The target is a DinB-like domain-containing protein from Phycisphaerae.

Target sequence: MNERELIQKWWGEAWSEGLWAAAWSKSLEGLSPQQAAWAPPSAPGVDTKPGDRHSIWQIVLHMVFWRESWLKRVAGGGRHTDEEYARLNFPDILIASEAAWEHDRRRFKETQDRVGAAFADGKTDHSAIMYLLPHDCYHFGQINYLRAMQGLRPIE

Starting minibinder sequence: SERFRGDFEEILAMFEELAALAAEDPDSEAAKEIKERIKQRLKELVREKGATLEEVQEFIDEAVANTDDETLITQMYEVFREFARRQ

The predicted pose of the binder on its target:
């Protein structure tokens, strides 16, 4: 199995089977918009800045942003400016409605499929986007921990 | 709401123009220009005409409910988030 085939395999399995952890699709199940938008407070007696901690929803949009940014680059597009990255990296969740959460989950799933297709395409430089896999594994660790903090059914 | 229906209809038309541009390139100068115009119009509604953020949110939710265009939906949520952050 070559590098492309391995990364393609793991990308698909991360979503549907899990890579020794819960499948990514399972980690987003059963969340209300309010649970997805919840960000943890500081520990008791500890003051930290607003925005030092992100919600599950912000992390999902963060992963969408980086997936889309790299897909654009490997298709010959330019990169975002530093101002655009700062603004879009972890957007504020202001509308915590069912429709907004459902849309962003669909958008995330669509980027899952697009990145998978890019790995499958023999003409795409997979080395340019392969870091999306460990990057998103890291973030699903955060997502699963945020679920646990809310008393939701733990997903490893 | 009925209070700003005409204004929201104009804003929806601008969102539709933005979606068409964004389907080709969301980072084009034309797309960025319309995005800023929409944010300015929403700012005027809130700061000068007395619309509430809740009324703007209701407009966004209603517009989303009446379309299957995923690009339009994405642009409406992204622009609203950027607009509301500056309020």
């Amino acid at each position: 199995m070559n590098e492309r085939e391995l990364i393609q395999k793991w990308w698909g399995e991360a979503w549907s089977e899990g890579l020794w952890a819960a499948a990514w699709s399972k980690s987003l199940e059963g969340l209300s918009p309010q649970q997805a938008a919840w960000a943890p407070p500081s520990a008791p007696g500890v003051d930290t800045k607003p925005g030092d901690r992100h919600s599950i929803w912000q992390i999902v949009l963060h992963m969408v942003f980086w997936r889309e940014s790299w897909l654009k680059r490997v298709a010959g597009g330019g990169r975002h400016t530093d101002e655009e990255y700062a603004r879009l990296n972890f957007p504020d969740i202001l509308i915590a409605s069912e429709a907004a959460w459902e849309h962003d989950r669909r958008r995330f799933k669509e980027t899952q499929d697009r990145v998978g297709a890019a790995f499958a395409d023999g003409k795409t430089d997979h080395s340019a986007i392969m870091y999306l896999l460990p990057h998103d594994c890291y973030h699903f660790g955060q997502i699963n921990y945020l679920r646990a903090m809310q008393g939701l059914r733990p997903i490893e | 709401s009925e209070r700003f229906r005409g204004d929201f209809e104009e804003i929806l038309a601008m969102f539709e123009e933005l979606a068409a541009l964004a389907a080709e390139d969301p980072d084009s100068e034309a797309a960025k220009e319309i995005k800023e115009r929409i944010k300015q119009r929403l700012k005027e509604l809130v700061r000068e005409k007395g619309a509430t953020l809740e009324e703007v949110q209701e407009f966004i939710d209603e517009a989303v409910a009446n379309t299957d265009d995923e690009t339009l939906i994405t642009q409406m949520y992204e622009v609203f988030r950027e607009f509301a952050r500056r309020q």

All structures and binding outcomes here are computed by a model, and none has been measured.

What does E70L do? The binder's E70, on helix 4, makes a hydrogen bond to the target's H103 and a salt bridge with its R106.

Prediction: Computed binding goes down sharply, and the binder can no longer be placed reliably. Leucine can make neither polar interaction, which is the likely cause. The starting design remains the baseline, the best design so far and the one each trial builds on.

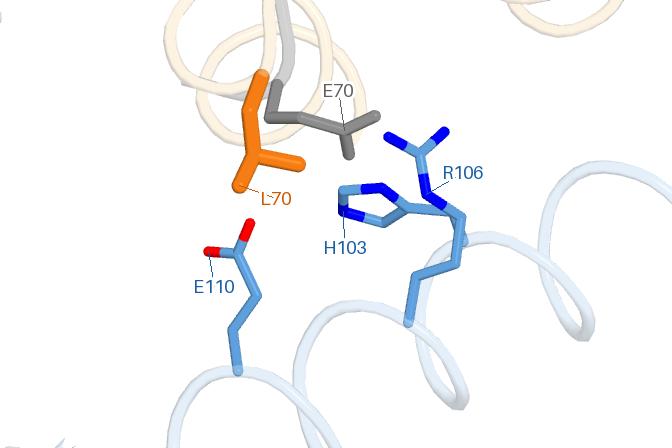
E70L beside target H103, R106 and E110, with the old side chain in gray, the new one in orange and target residues in blue. Each close-up shows one of several predicted models, with close polar atoms joined by dashes; the text follows the consensus of the predictions, so the two can differ.

How do E70V, R81P and E82Q fare together? All three changes lie on helix 4, where E70 contacts target H103 and R106, R81 pairs with target D104, and E82 rests against target R87 in a salt bridge.

Prediction: The set is strongly disfavored by the calculation, which finds no dependable bound structure. It removes three salt-bridging charges and puts a proline in a helix, and any of these could be responsible. The baseline stays.

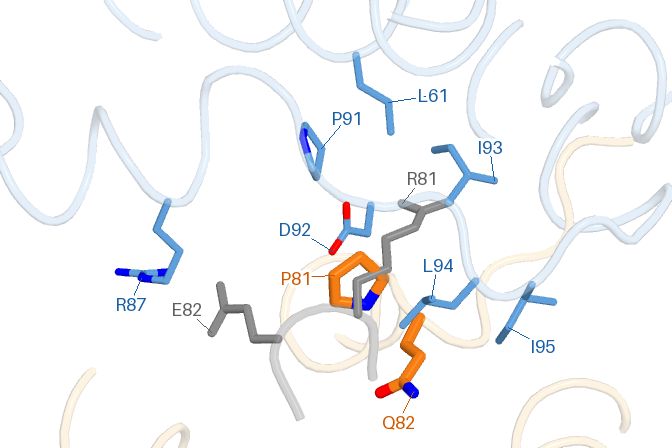
E82Q and R81P overlaid on the baseline pose, near target R87, D92, L94 and I95.

What about Q57R, E70D and E78L? The binder's Q57, on helix 3, lies against target I95. On helix 4, E70 engages target H103 and R106, while E78 forms a salt bridge with target R107.

Prediction: These changes are predicted to weaken binding greatly and are dropped. There is no trustworthy pose to inspect. Aspartate keeps the charge at position 70 but may lack the reach, although the other changes could equally be at fault.

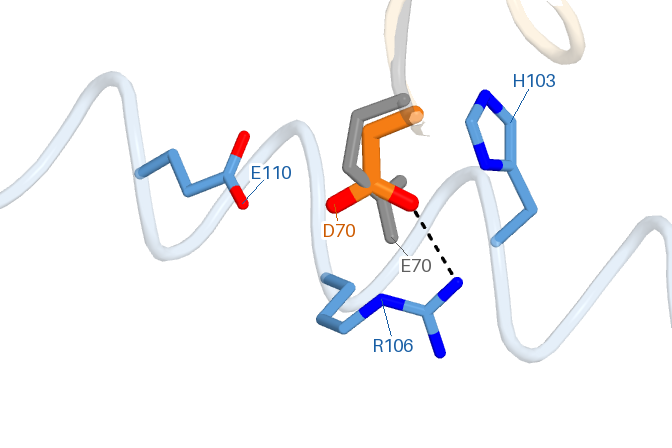
E70D with target H103, R106 and E110.

What happens with R81Y? The binder's arginine makes a salt bridge from helix 4 to target D104.

Prediction: Computed binding falls steeply, leaving the binder's placement uncertain, so R81 stays. Tyrosine is large but neutral, which suggests that the acidic D104 needs a positive partner.

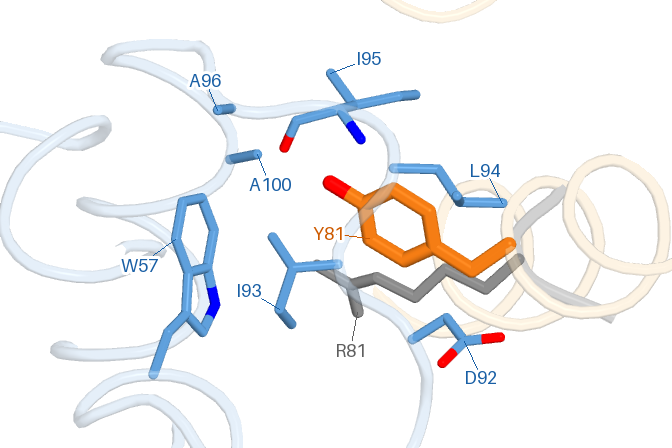
R81Y superimposed on the baseline pose, with target W57, L94, I95 and A100.

How does the design respond to P26E, K35A and Q57L? Neither P26, in a binder loop, nor K35, on helix 2, has a consistent contact with the target. Q57 sits against target I95.

Prediction: The combination is predicted to improve binding and becomes the baseline. E26 forms a salt bridge with target K72, L57 keeps the I95 contact, and the binder's D61 gains a hydrogen bond to target S97. Meanwhile, the binder's I60 and Y77 lose touch with I95, and its T74 with target R107. The new charge pair and a greasier partner for I95 are both plausible benefits, but no single change can be credited.

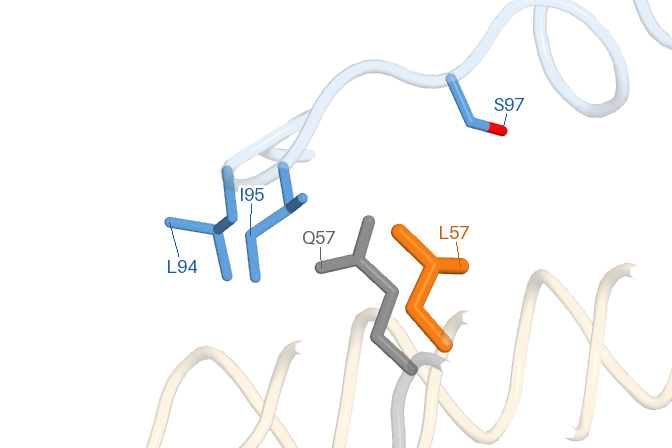
Q57L next to target L94, I95 and S97.

What follows from L53D, D61N and E82D? On helix 3, L53 touches target I95, and D61 hydrogen-bonds to target S97 while leaning on A99. On helix 4, E82 pairs with target R87.

Prediction: The trio is predicted to impair binding severely, yields no convincing complex, and is discarded. Possible causes include a charge beside the hydrophobic I95, altered hydrogen bonding to S97 and a shorter reach toward R87.

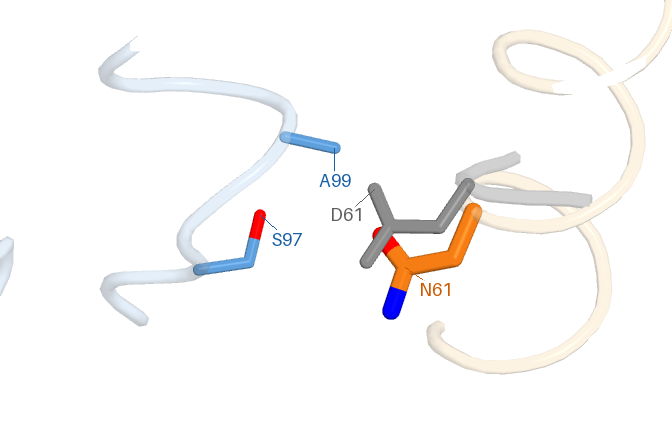
D61N laid over the baseline pose, beside target S97 and A99.

What is the effect of E78D, which shortens the helix 4 side chain paired with target R107?

Prediction: Computed binding goes down, and E78 is retained. D78 still makes the salt bridge, but the binder's E70 loses its hydrogen bond to target H103. The helix may have to shift for the shorter acid to reach its partner.

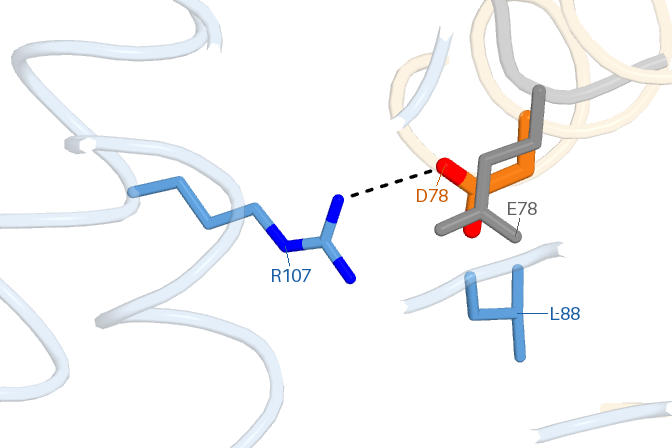
E78D with target L88 and R107.

And I73A? This isoleucine on the binder's helix 4 rests against target H103.

Prediction: The change is predicted to strengthen binding greatly and joins the baseline. Alanine still touches H103, the binder's T74 regains its contact with target R107, and its E70 no longer sits close to the like-charged target E110. A smaller side chain probably lets the two helices settle together more comfortably.

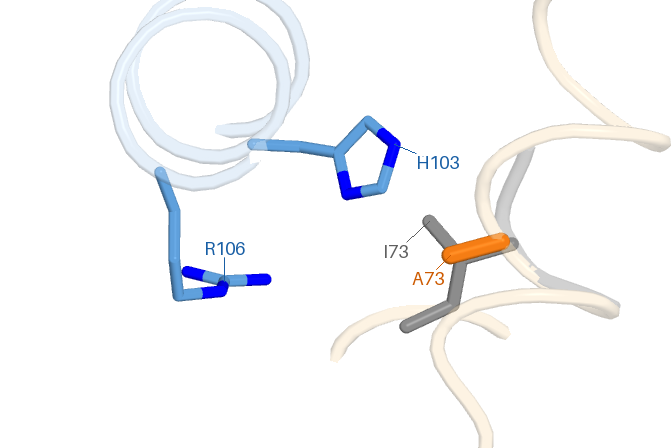
I73A beside target H103 and R106.

What does the calculation make of Y77F? The tyrosine, on helix 4, lies against target A100 and H103.

Prediction: It is strongly disfavored, and Y77 stays. Phenylalanine keeps both contacts and adds target A99, while the binder's T74 loses its contact with target R107. Only the hydroxyl has been removed, so that group appears important. Y77 hydrogen-bonds to the A100 backbone in the starting design, which offers a possible reason, though that bond is not evident in this baseline.

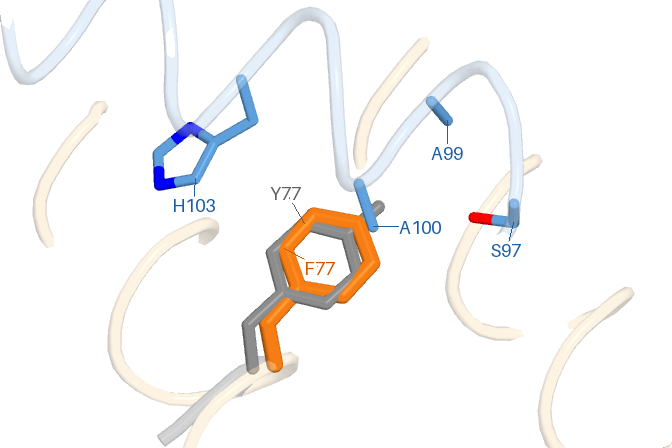
Y77F among target S97, A99, A100 and H103.

Where do K32M, Y77R and F80K lead? K32, on helix 2, has no stable target contact in this baseline. On helix 4, Y77 covers target A100 and H103, and F80 only grazes target I95.

Prediction: Computed binding drops a long way, with no reliable docking arrangement, and the baseline holds. Trading two aromatic rings for flexible positive side chains may spoil the packing, but their effects cannot be separated from each other or from K32M.

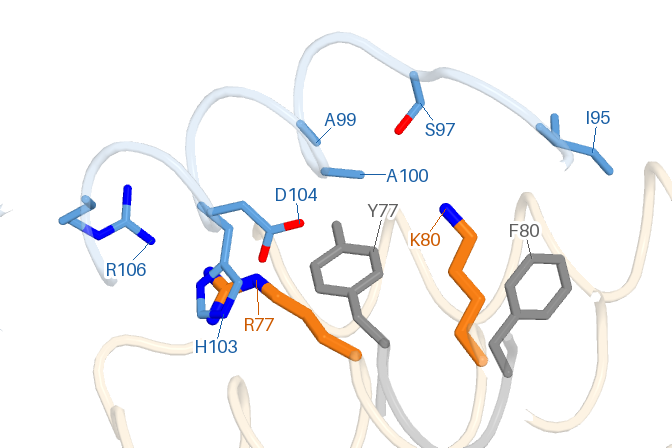
Y77R and F80K overlaid on the baseline pose, near target I95, A100, H103 and D104.

How about I34L, at a helix 2 position with no lasting contact to the target?

Prediction: Computed binding is essentially unchanged. Leucine does not engage the target either, as might be expected of a conservative swap away from the interface. The baseline keeps I34.

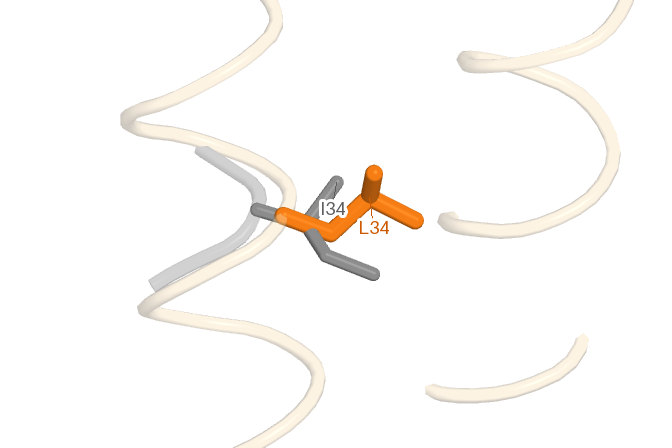
I34L, with no target residue near enough to be drawn.

What comes of A84N? This alanine, near the end of helix 4, just brushes target L94.

Prediction: The change is predicted to weaken binding and is not kept. Asparagine makes fuller contact with L94, and the binder's E70 is again close to the negative target E110. That repulsion, or the cost of pressing a polar amide against leucine, may outweigh the extra packing.

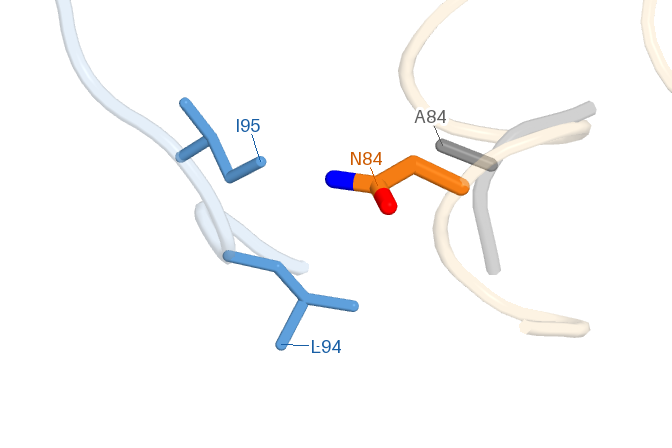
A84N next to target L94 and I95.

What does A65I do? The alanine, on helix 3, makes no regular contact with the target.

Prediction: Computed binding goes up, and I65 enters the baseline. The larger side chain reaches target A99. This added hydrophobic contact probably accounts for the gain, even though the binder's T74 slips away from target R107.

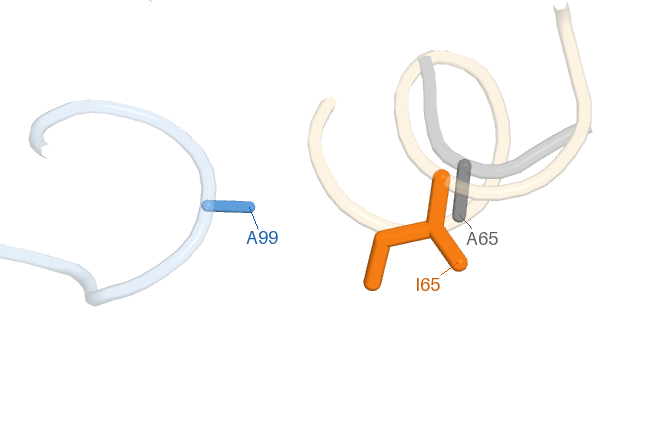
A65I with target A99.

How do D61S, T74S and R85H play out? D61, on helix 3, contacts target S97 and A99. On helix 4, T74 hydrogen-bonds to target H103, and R85 now makes a salt bridge with target D92.

Prediction: The calculation heavily disfavors the set and cannot settle on a bound pose, so the baseline stands. Serine is smaller than either residue it replaces, and histidine is shorter than arginine and mostly neutral. Several polar links may therefore be disturbed at once.

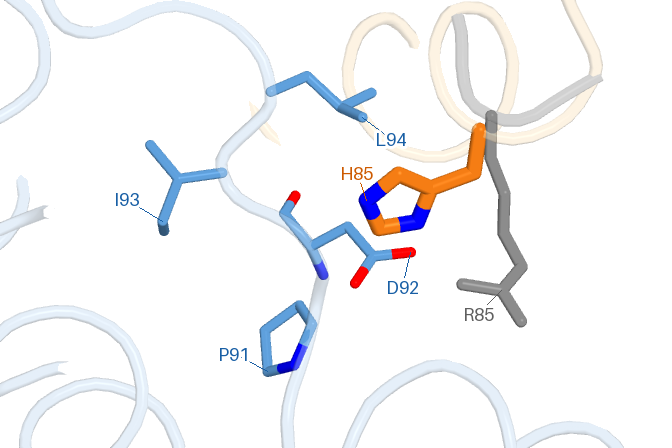
R85H superimposed on the baseline pose, with target P91, D92, I93 and L94.

What about L53M, E70K and R85N? L53, on helix 3, now touches target I95 only lightly. On helix 4, E70 holds target H103 and R106, and R85 pairs with target D92.

Prediction: Together they are predicted to impair binding greatly, and none is kept. M53 lies against I95, K70 switches to a salt bridge with target E110, and N85 only skims target D92 and L94. The binder's E54 and A73 also lose their respective contacts with I95 and H103. The new charge pair seems a poor exchange for those lost, though the methionine may contribute too.

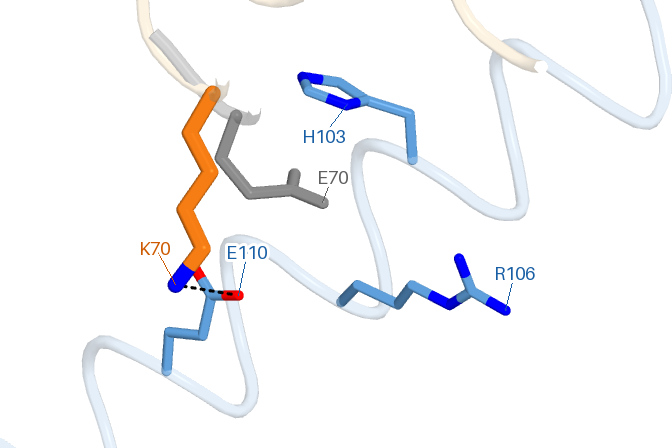
E70K beside target H103, R106 and E110.

What happens with L53F? The leucine on helix 3 makes only glancing contact with target I95.

Prediction: Computed binding goes down sharply, and L53 stays. Phenylalanine touches I95 just as lightly, so the contacts do not explain the result.

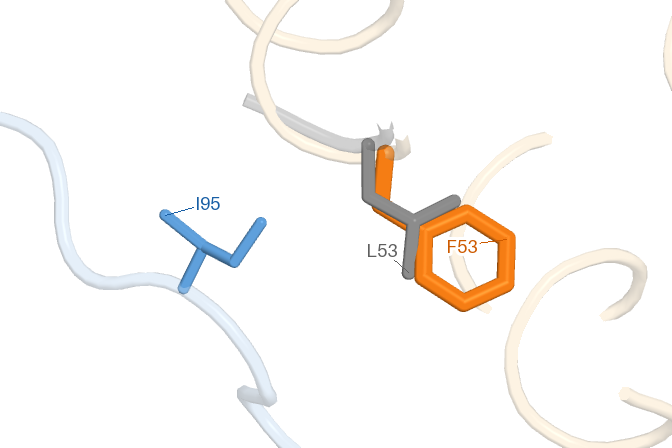
L53F with target I95.

The best design overall carries P26E, K35A, Q57L, A65I and I73A. It is predicted to bind far better than the starting design, and its interface is modelled with confidence.

Final sequence: SERFRGDFEEILAMFEELAALAAEDEDSEAAKEIAERIKQRLKELVREKGATLEEVLEFIDEAVINTDDETLATQMYEVFREFARRQ

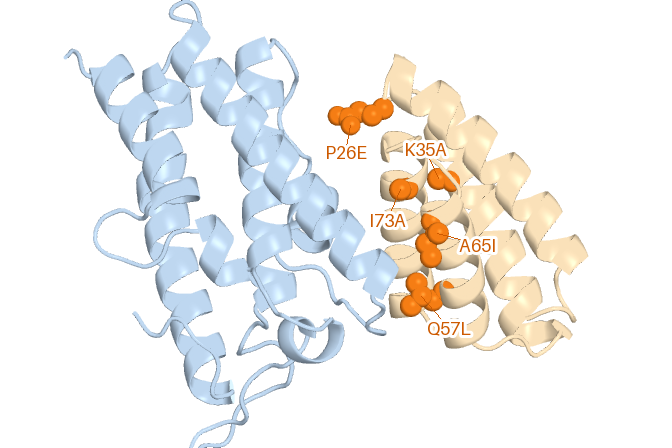
The whole final complex, with the target in pale blue, the binder in pale orange and side chains that differ from the start as orange spheres.

For this target, the predictions favor a helix 4 lined with long side chains of complementary charge. The binder's E70, E78 and E82 meet target R106, R107 and R87, respectively, while its R81 and R85 meet target D104 and D92. Single changes support the choices at 70, 78 and 81, whereas the evidence for 82 and 85 comes from contacts and combined changes. Around target H103, the preferred design has hydrogen bonds from E70 and T74, a small alanine at 73, and a tyrosine at 77 that also bonds to the backbone of target A100.

On helix 3, the favored design offers aliphatic side chains, L57 for target I95 and I65 for target A99, with D61 hydrogen-bonding to target S97. The acidic binder loop residues E26 and D27 pair with target K72.

The predictions argue against removing the charges at binder positions 70 and 81, shortening the acid at 78, or losing the hydroxyl at 77. They also disfavor a bulky isoleucine at 73, phenylalanine at 53 and a polar asparagine at 84.